User: What surface does this nanobody cover on its target, the BRCT domain of DNA ligase from Flavobacterium psychrophilum?

Target: VVSNKLLGKIFVVSGVFEIYSRDELKKAIEDNGGKVGSSISAKTNYVIAGQNMGPAKLEKANQLKVSIISESDFSALLTS

Starting nanobody: QWQLVESGGGLVQAGGSLRLSCTASGFTISPRAMGWYRQTAGNEREWVAFIFSSGFTFYADSVKGRFTISRDNAKNTVYLQMNSLKPEDTAVYYCAANDGLGFYIPAGEWDYWGQGTPVTVSS

Structure prediction before any mutation:
């Protein structure tokens, strides 16, 4: 564990990214105290959206009012 | 000081096309996610399209394949190309930007809004 910056935060990772692999994003989340969910739920704090994220997940994020961030937005959450 | 100004709306026949523009002043769009929303009378603003600063785009199911969002950071402008228009696309179209990280699809979470540009699609 690198930090607790994401403690209590639940992420869903969807799509293809430029900077990180999907596995690297999941590791970065977990290394900073966050959790990775397999699907968007009412408990999800952020969806990290890359290229090719499908319309069904976008509609789910809309219905459940979940924040959608880019990989660069995610990186900004980790800086202090 | 800051402002978003939409243009390009109007009356168009079903099957037709329109290109909406949204030009920002008082701030730059280049580091920001930008979005288009639309609103019909008596309803909340409905998300239409979104573009990250990286250029990644996302669309509501109802417009996917017909609408294209794009950005021209040098002109400080975001566009919505609307093709194959249907009467159900009739709405006031709003451009949006935020200062924060990412975005929420529900309209209440965005910081900056334009005044809107009305689009009417007749059958």
């Amino acid at each position: 564990v690198v930090s607790n910056k994401l403690l209590g935060k639940i992420f869903v990772v969807s799509g293809v990214f430029e900077i990180y692999s999907r596995d690297e994003l999941k590791k970065a989340i977990e290394d900073n105290g966050g959790k990775v969910g397999s699907s968007i739920s009412a408990k999800t704090n952020y969806v990290i959206a890359g290229q090719n994220m499908g319309p069904a997940k976008l509609e789910k994020a809309n219905q459940l009012k979940v924040s959608i961030i880019s990989e660069s937005d995610f990186s900004a959450l980790l800086t202090s | 000081q800051w402002q978003l100004v939409e243009s390009g709306g109007g009356l168009v026949q079903a099957g037709g096309s329109l290109r909406l523009s949204c030009t920002a002043s008082g701030f730059t769009i280049s580091p920001r996610a930008m979005g288009w929303y639309r609103q019909t009378a008596g309803n909340e603003r409905e998300w239409v399209a979104f573009i990250f600063s990286s250029g990644f785009t996302f669309y509501a199911d109802s417009v996917k394949g017909r609408f294209t969002i794009s950005r021209d950071n040098a002109k400080n402008t975001v566009y919505l190309q609307m093709n194959s228009l249907k009467p159900e696309d009739t709405a006031v179209y709003y451009c949006a930007a935020n200062d924060g990280l990412g975005f929420y699809i529900p309209a209440g979470e965005w910081d900056y809004w334009g005044q809107g540009t009305p689009v009417t699609v007749s059958s």

Reply: It covers the target's strand residues Ala49 and Ser67 to Ile69, nearby loops, and helical residues including Leu58, Asn62, Asp73 and Leu77, mainly through CDR2 and CDR3. Numbering is sequential along each chain, with no antibody scheme. All structures and outcomes here are computed rather than measured.

User: What does serine in place of Gly102 do in CDR3?

Reply: It gives a predicted loss. The glycine backbone hydrogen-bonds to the target's Asp73, whereas the serine design cannot be placed reliably. A side chain may crowd this spot or alter the loop's shape. The starting sequence remains the working design.

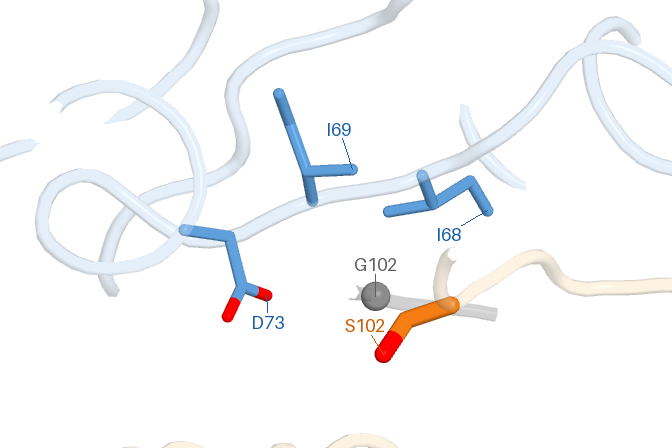
Serine (orange) in place of binder Gly102 (gray), with target Ile68, Ile69 and Asp73 (blue). The close-ups each come from a single predicted structure, whose polar contacts are dashed; a bond that most other predictions lack is treated as absent in the text.

User: And tyrosine in place of Phe103, next door?

Reply: Computed binding goes down, so phenylalanine stays. It lies against the target's Ile68, and their backbones share a hydrogen bond. Tyrosine leaves the binding geometry uncertain, perhaps because its hydroxyl is hard to accommodate.

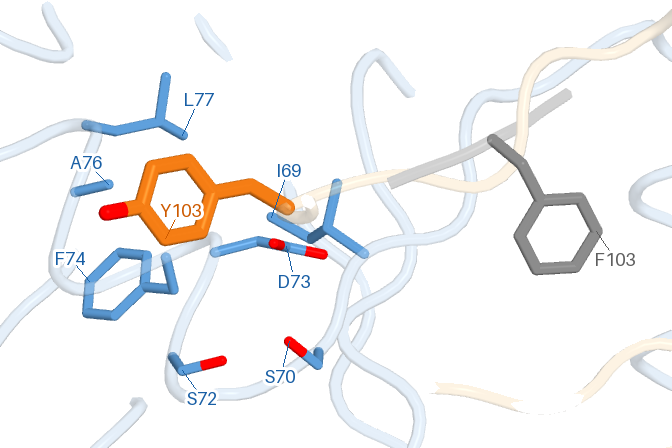
Tyrosine in place of binder Phe103, laid onto the earlier pose near target Ile69, Asp73 and Leu77.

User: What about isoleucine in place of Phe56, in CDR2?

Reply: The modelled interface improves, and this becomes the working design. Phenylalanine touches the target's Glu18, Gly50 and Gln51, while isoleucine keeps only Gln51. Fewer contacts do not explain a gain, though a smaller side chain may suit this polar patch.

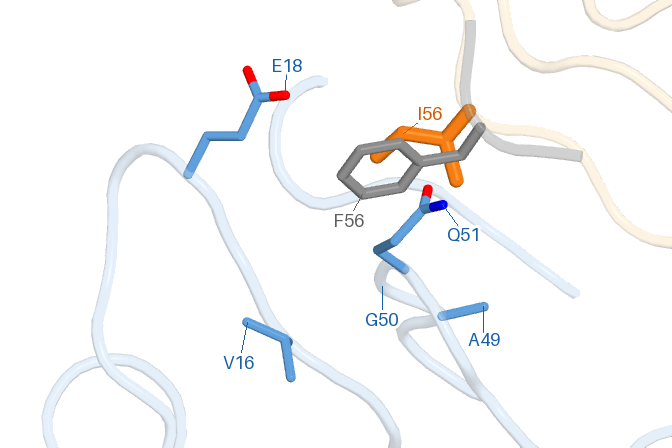
Isoleucine in place of binder Phe56, with target Glu18, Gly50 and Gln51.

User: With Ile56 present, how does serine in place of Gly102 fare?

Reply: It is again inferior by the score and is dropped. Glycine now only grazes the target's Ser67, Ile68, Ile69 and Asp73, yet serine still yields no dependable pose. The earlier hydrogen bond is therefore probably not the whole reason glycine is favored.

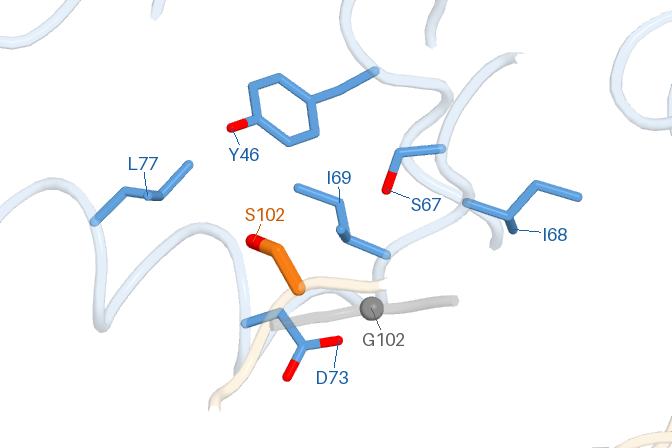
Serine in place of binder Gly102, with target Ser67, Ile68, Ile69 and Asp73.

User: And alanine in place of Gly102?

Reply: The predicted loss is large, so glycine stays. Its light contacts give way to an uncertain placement of the nanobody. Since alanine adds just a methyl group, the loop may need very close clearance or a backbone shape that glycine adopts most easily.

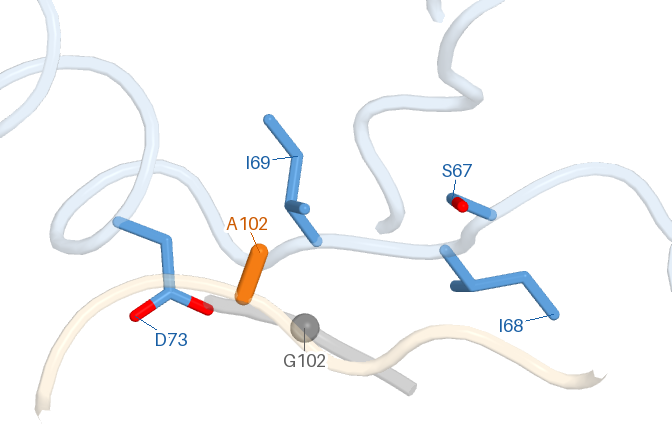
Alanine in place of binder Gly102, with target Ser67 to Ile69 and Asp73.

User: What happens with isoleucine in place of Leu101, in CDR3?

Reply: This is expected to be a stronger binder, and the mutation joins Ile56 in the working design. Isoleucine keeps leucine's contacts with the target's Asp73 and Leu77 and adds Ile69, although binder Phe58 loses target Met53. Branching nearer the backbone may fit the hydrophobic patch between strand and helix better.

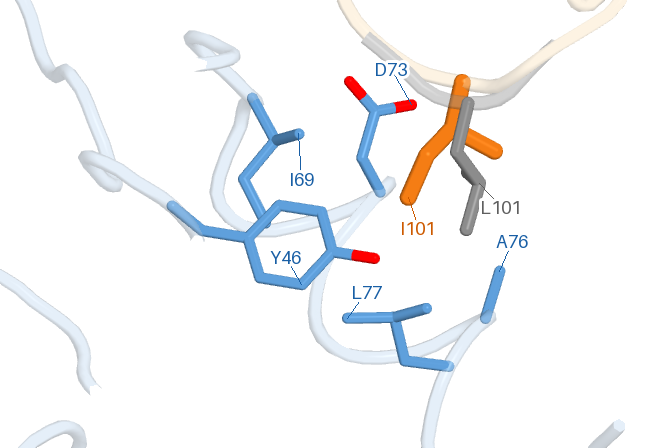
Isoleucine in place of binder Leu101, with target Ile69, Asp73 and Leu77.

User: How about aspartate in place of Glu109, further along CDR3?

Reply: Computed binding is essentially unchanged, and the working design keeps glutamate. Glutamate only brushes the target's Lys65, while the shorter aspartate forms a salt bridge with it. The attraction may be offset by the cost of drawing both charges away from water.

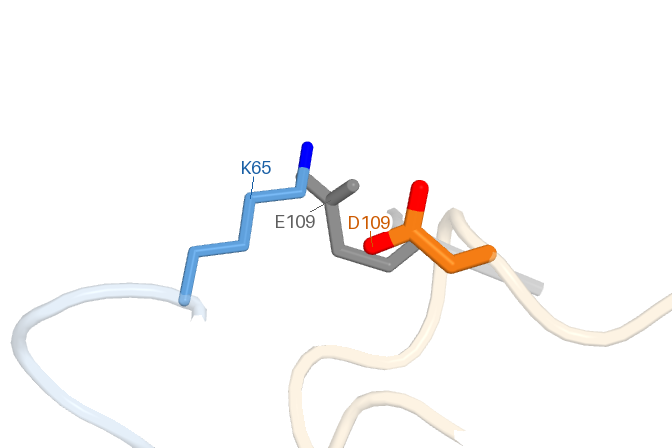
Aspartate in place of binder Glu109, with target Lys65.

User: And arginine in place of Tyr104, in the same loop?

Reply: That brings a large predicted gain. Both side chains rest against the target's Lys65, Val66 and Ser67, but arginine adds a hydrogen bond to the Lys65 backbone. Its long, flexible chain plausibly preserves the packing while bringing a donor to a carbonyl oxygen. The working design now carries Ile56, Ile101 and Arg104.

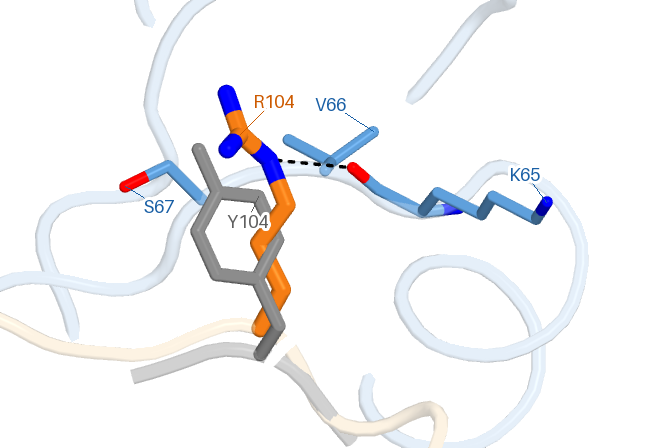
Arginine in place of binder Tyr104, with target Lys65, Val66 and Ser67.

User: What does leucine in place of Phe58 do in CDR2?

Reply: The modelled interface deteriorates sharply, so phenylalanine is retained. Its ring presses against the target's Ala49 and Leu58, whereas the new leucine only skims these and their neighbors. Leucine is hydrophobic too, but apparently lacks the breadth to cover this patch.

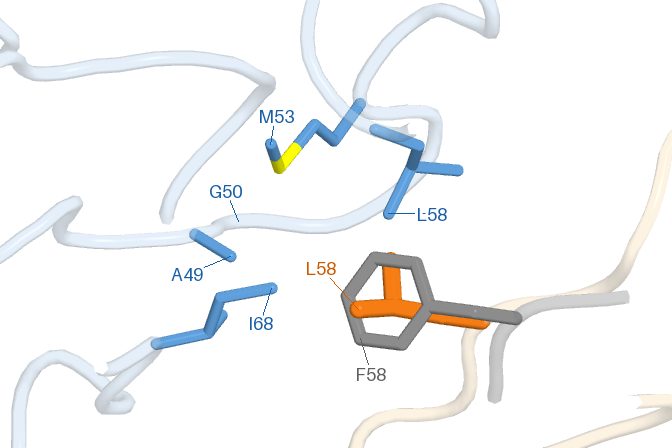
Leucine in place of binder Phe58, with the target's Ala49, Met53 and Leu58.

User: And glutamine in place of Pro106, in CDR3?

Reply: It is far inferior by the score and is set aside. Proline sits against the target's Asn62 and Lys65. Glutamine keeps the Lys65 contact and hydrogen-bonds to Asn62, including its backbone, while binder Phe58 gains target Met53 and binder Ile101 gains target Ala76. These additions do not explain the loss; proline's rigidity may matter more.

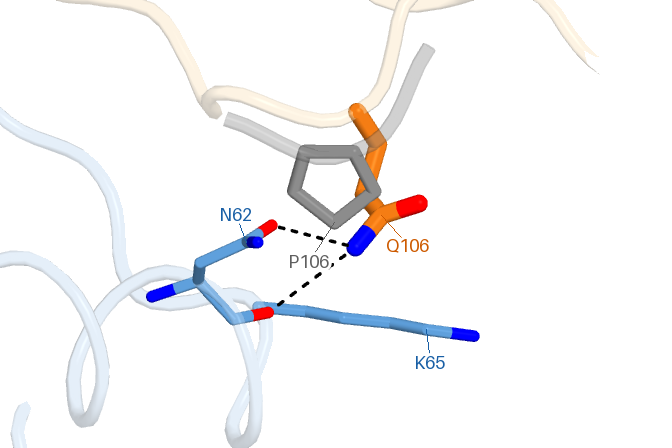
Glutamine in place of binder Pro106, with target Asn62 and Lys65.

User: How does methionine in place of Phe58 compare with the working design?

Reply: Computed binding goes down steeply, and the mutation is dropped. Where phenylalanine meets the target's Ala49 and Leu58, methionine gives no trustworthy arrangement. Together with the leucine result, this suggests that a flat, rigid ring matters here.

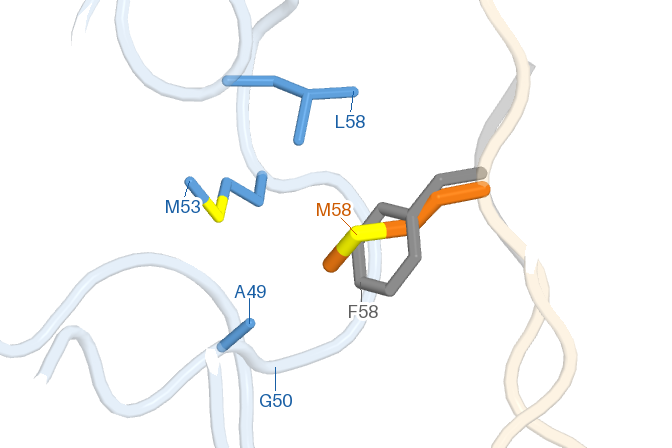
Methionine in place of binder Phe58, with target Ala49, Gly50, Met53 and Leu58.

User: What about leucine in place of Phe103?

Reply: The design is expected to be a much weaker binder and is not kept. Leucine could in principle make the same backbone hydrogen bond to the target's Ile68, but the complex is too uncertain to tell. The phenyl ring may help hold that backbone in position.

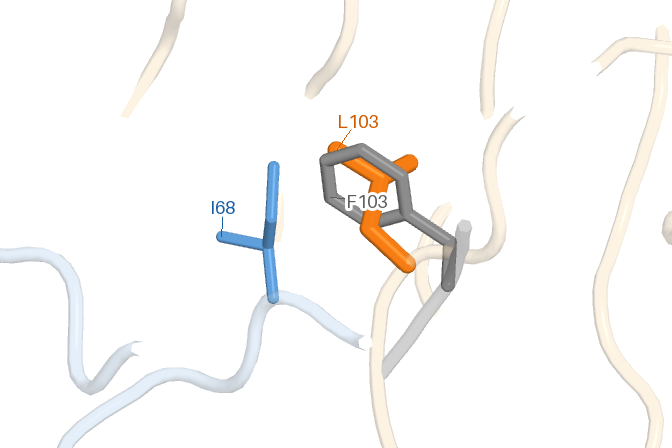
Leucine in place of binder Phe103, with target Ile68.

User: And serine in place of Ile105, also in CDR3?

Reply: A large predicted loss follows, so isoleucine stays. It spans the target's Leu58, Asn62 and Ile68, linking helix and strand, whereas the serine design has no reliable placement. A small polar side chain probably cannot cover that largely hydrophobic surface.

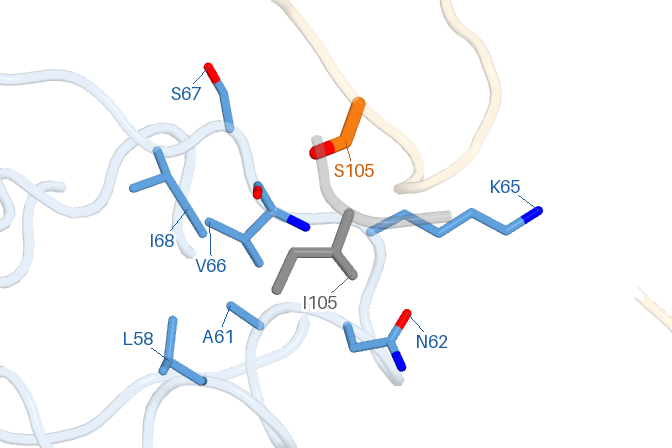
Serine in place of binder Ile105, laid onto the earlier pose near target Leu58, Asn62 and Ile68.

User: What comes of glycine in place of Ala107?

Reply: The modelled interface deteriorates, and alanine remains. Neither residue contacts the target steadily. Elsewhere, binder Phe50, Phe58 and Ile101 gain contacts with target Ile68, Met53 and Ala76 respectively, which leaves the loss unexplained. Glycine may make CDR3 too flexible.

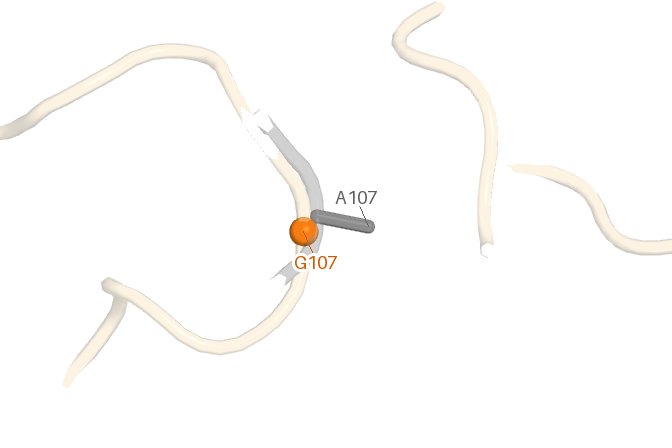
Glycine in place of binder Ala107, with no target residue close enough to draw.

User: How about glutamate in place of Pro106?

Reply: Computed binding falls a long way, so proline stays. Glutamate touches the target's Lys65 and forms a salt bridge with it, but loses proline's contact with Asn62. Binder Ile56, Phe58 and Ile101 gain target Gly50, Met53 and Ala76 respectively. As with glutamine, new polar bonds seem a poor substitute for proline's constraint on the loop.

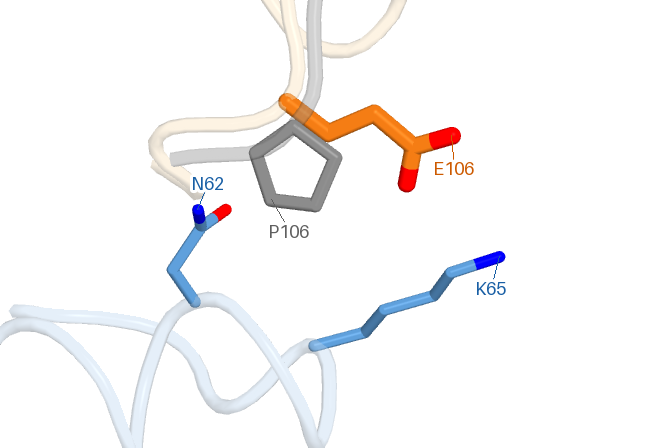
Glutamate in place of binder Pro106, with target Asn62 and Lys65.

User: And phenylalanine in place of Gly102?

Reply: This design is far inferior by the score and is discarded. Glycine lightly touches the target's Ile68, Ile69 and Asp73, and with the ring no convincing pose emerges. Serine and alanine lose too, so the difficulty may be having any side chain here.

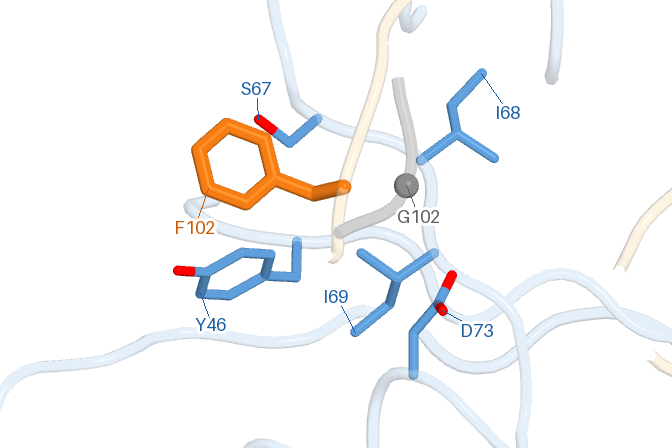
Phenylalanine in place of binder Gly102, with target Ile68, Ile69 and Asp73.

User: What does asparagine in place of Ile105 do?

Reply: It causes a large predicted loss and is not adopted. Isoleucine's contacts with the target's Leu58, Asn62 and Ile68 give way to a faint touch on Ser67. Binder Pro106 also loses target Lys65, although binder Trp47 and Phe58 gain target Asn62 and Met53, and binder Arg104 hydrogen-bonds to the backbone of target Ala61. Asparagine is near isoleucine in size, which points to hydrophobic character as the likely need.

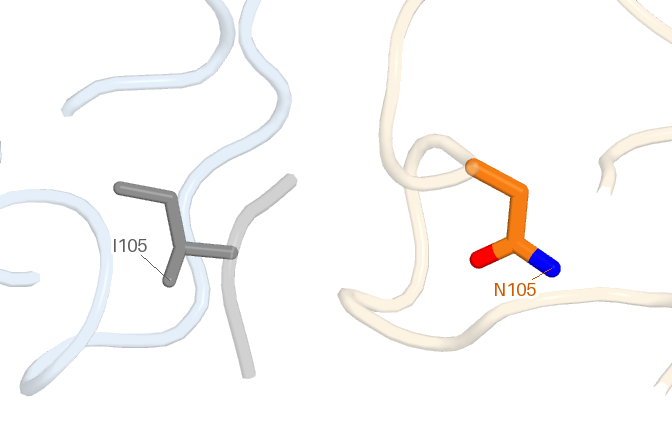
Asparagine in place of binder Ile105, with the old binder laid onto the new pose and no target residue near enough to draw.

User: And tyrosine in place of Phe52, in CDR2?

Reply: The modelled interface deteriorates greatly, so phenylalanine stays. It nestles against the target's Ala49, Ile68, Ile69 and Ser70, while the tyrosine design cannot be positioned with confidence. The hydroxyl may lack room or a hydrogen-bond partner.

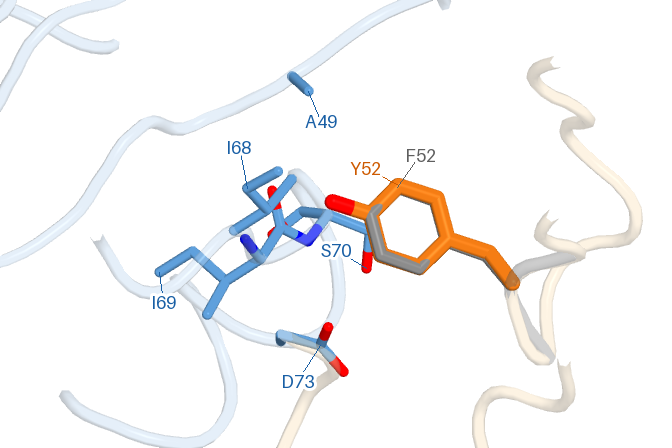
Tyrosine in place of binder Phe52, laid onto the earlier pose near target Ala49 and Ile68 to Ser70.

User: What about lysine in place of Thr57, in the same loop?

Reply: It is expected to be a weaker binder, and threonine is kept. Neither side chain holds a steady contact with the target. Binder Phe58 gains target Met53, but that does not account for the result.

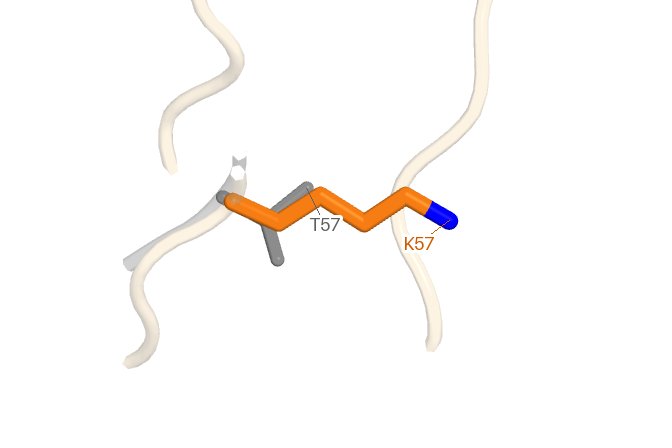
Lysine in place of binder Thr57, with no target residue close enough to draw.

User: Which design is best overall?

Reply: It is the working design with isoleucine in place of Phe56, isoleucine in place of Leu101 and arginine in place of Tyr104. It is far superior to the start by the score, and its interface is predicted with moderate confidence.

Final sequence: QWQLVESGGGLVQAGGSLRLSCTASGFTISPRAMGWYRQTAGNEREWVAFIFSSGITFYADSVKGRFTISRDNAKNTVYLQMNSLKPEDTAVYYCAANDGIGFRIPAGEWDYWGQGTPVTVSS

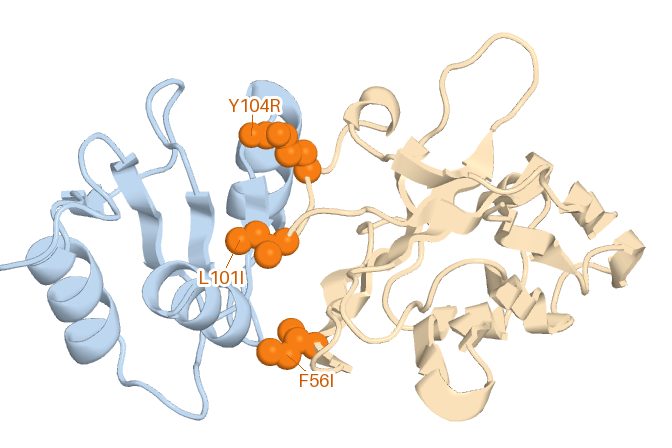
The whole final complex, target pale blue and binder pale orange, with binder Ile56, Ile101 and Arg104 as orange spheres.

User: So what does this target want from a binder?

Reply: The predictions favor closely fitted hydrophobic side chains around the target's Ser67 to Ile69 strand. In CDR2, that means Phe52 against the strand and Phe58 against target Ala49 and Leu58, with isoleucine preferred over phenylalanine at binder position 56. In CDR3, Ile101 covers target Ile69 and Leu77, Phe103 pairs its backbone with target Ile68, and Ile105 reaches between target Leu58 and Ile68. Binder Arg104 supplies a long hydrogen-bond donor for the backbone of target Lys65. The binder's Gly102, Pro106 and Ala107 are also favored, probably for the loop shape they support.

On the binder, the predictions argue against hydroxyls on the rings at 52 and 103, nonaromatic replacements at 58 and 103, a side chain at 102, polar residues at 105 and lysine at 57. An extra polar bond is not enough in itself: the salt bridge from position 109 leaves computed binding about level, and the new bonds from position 106 come with large predicted losses.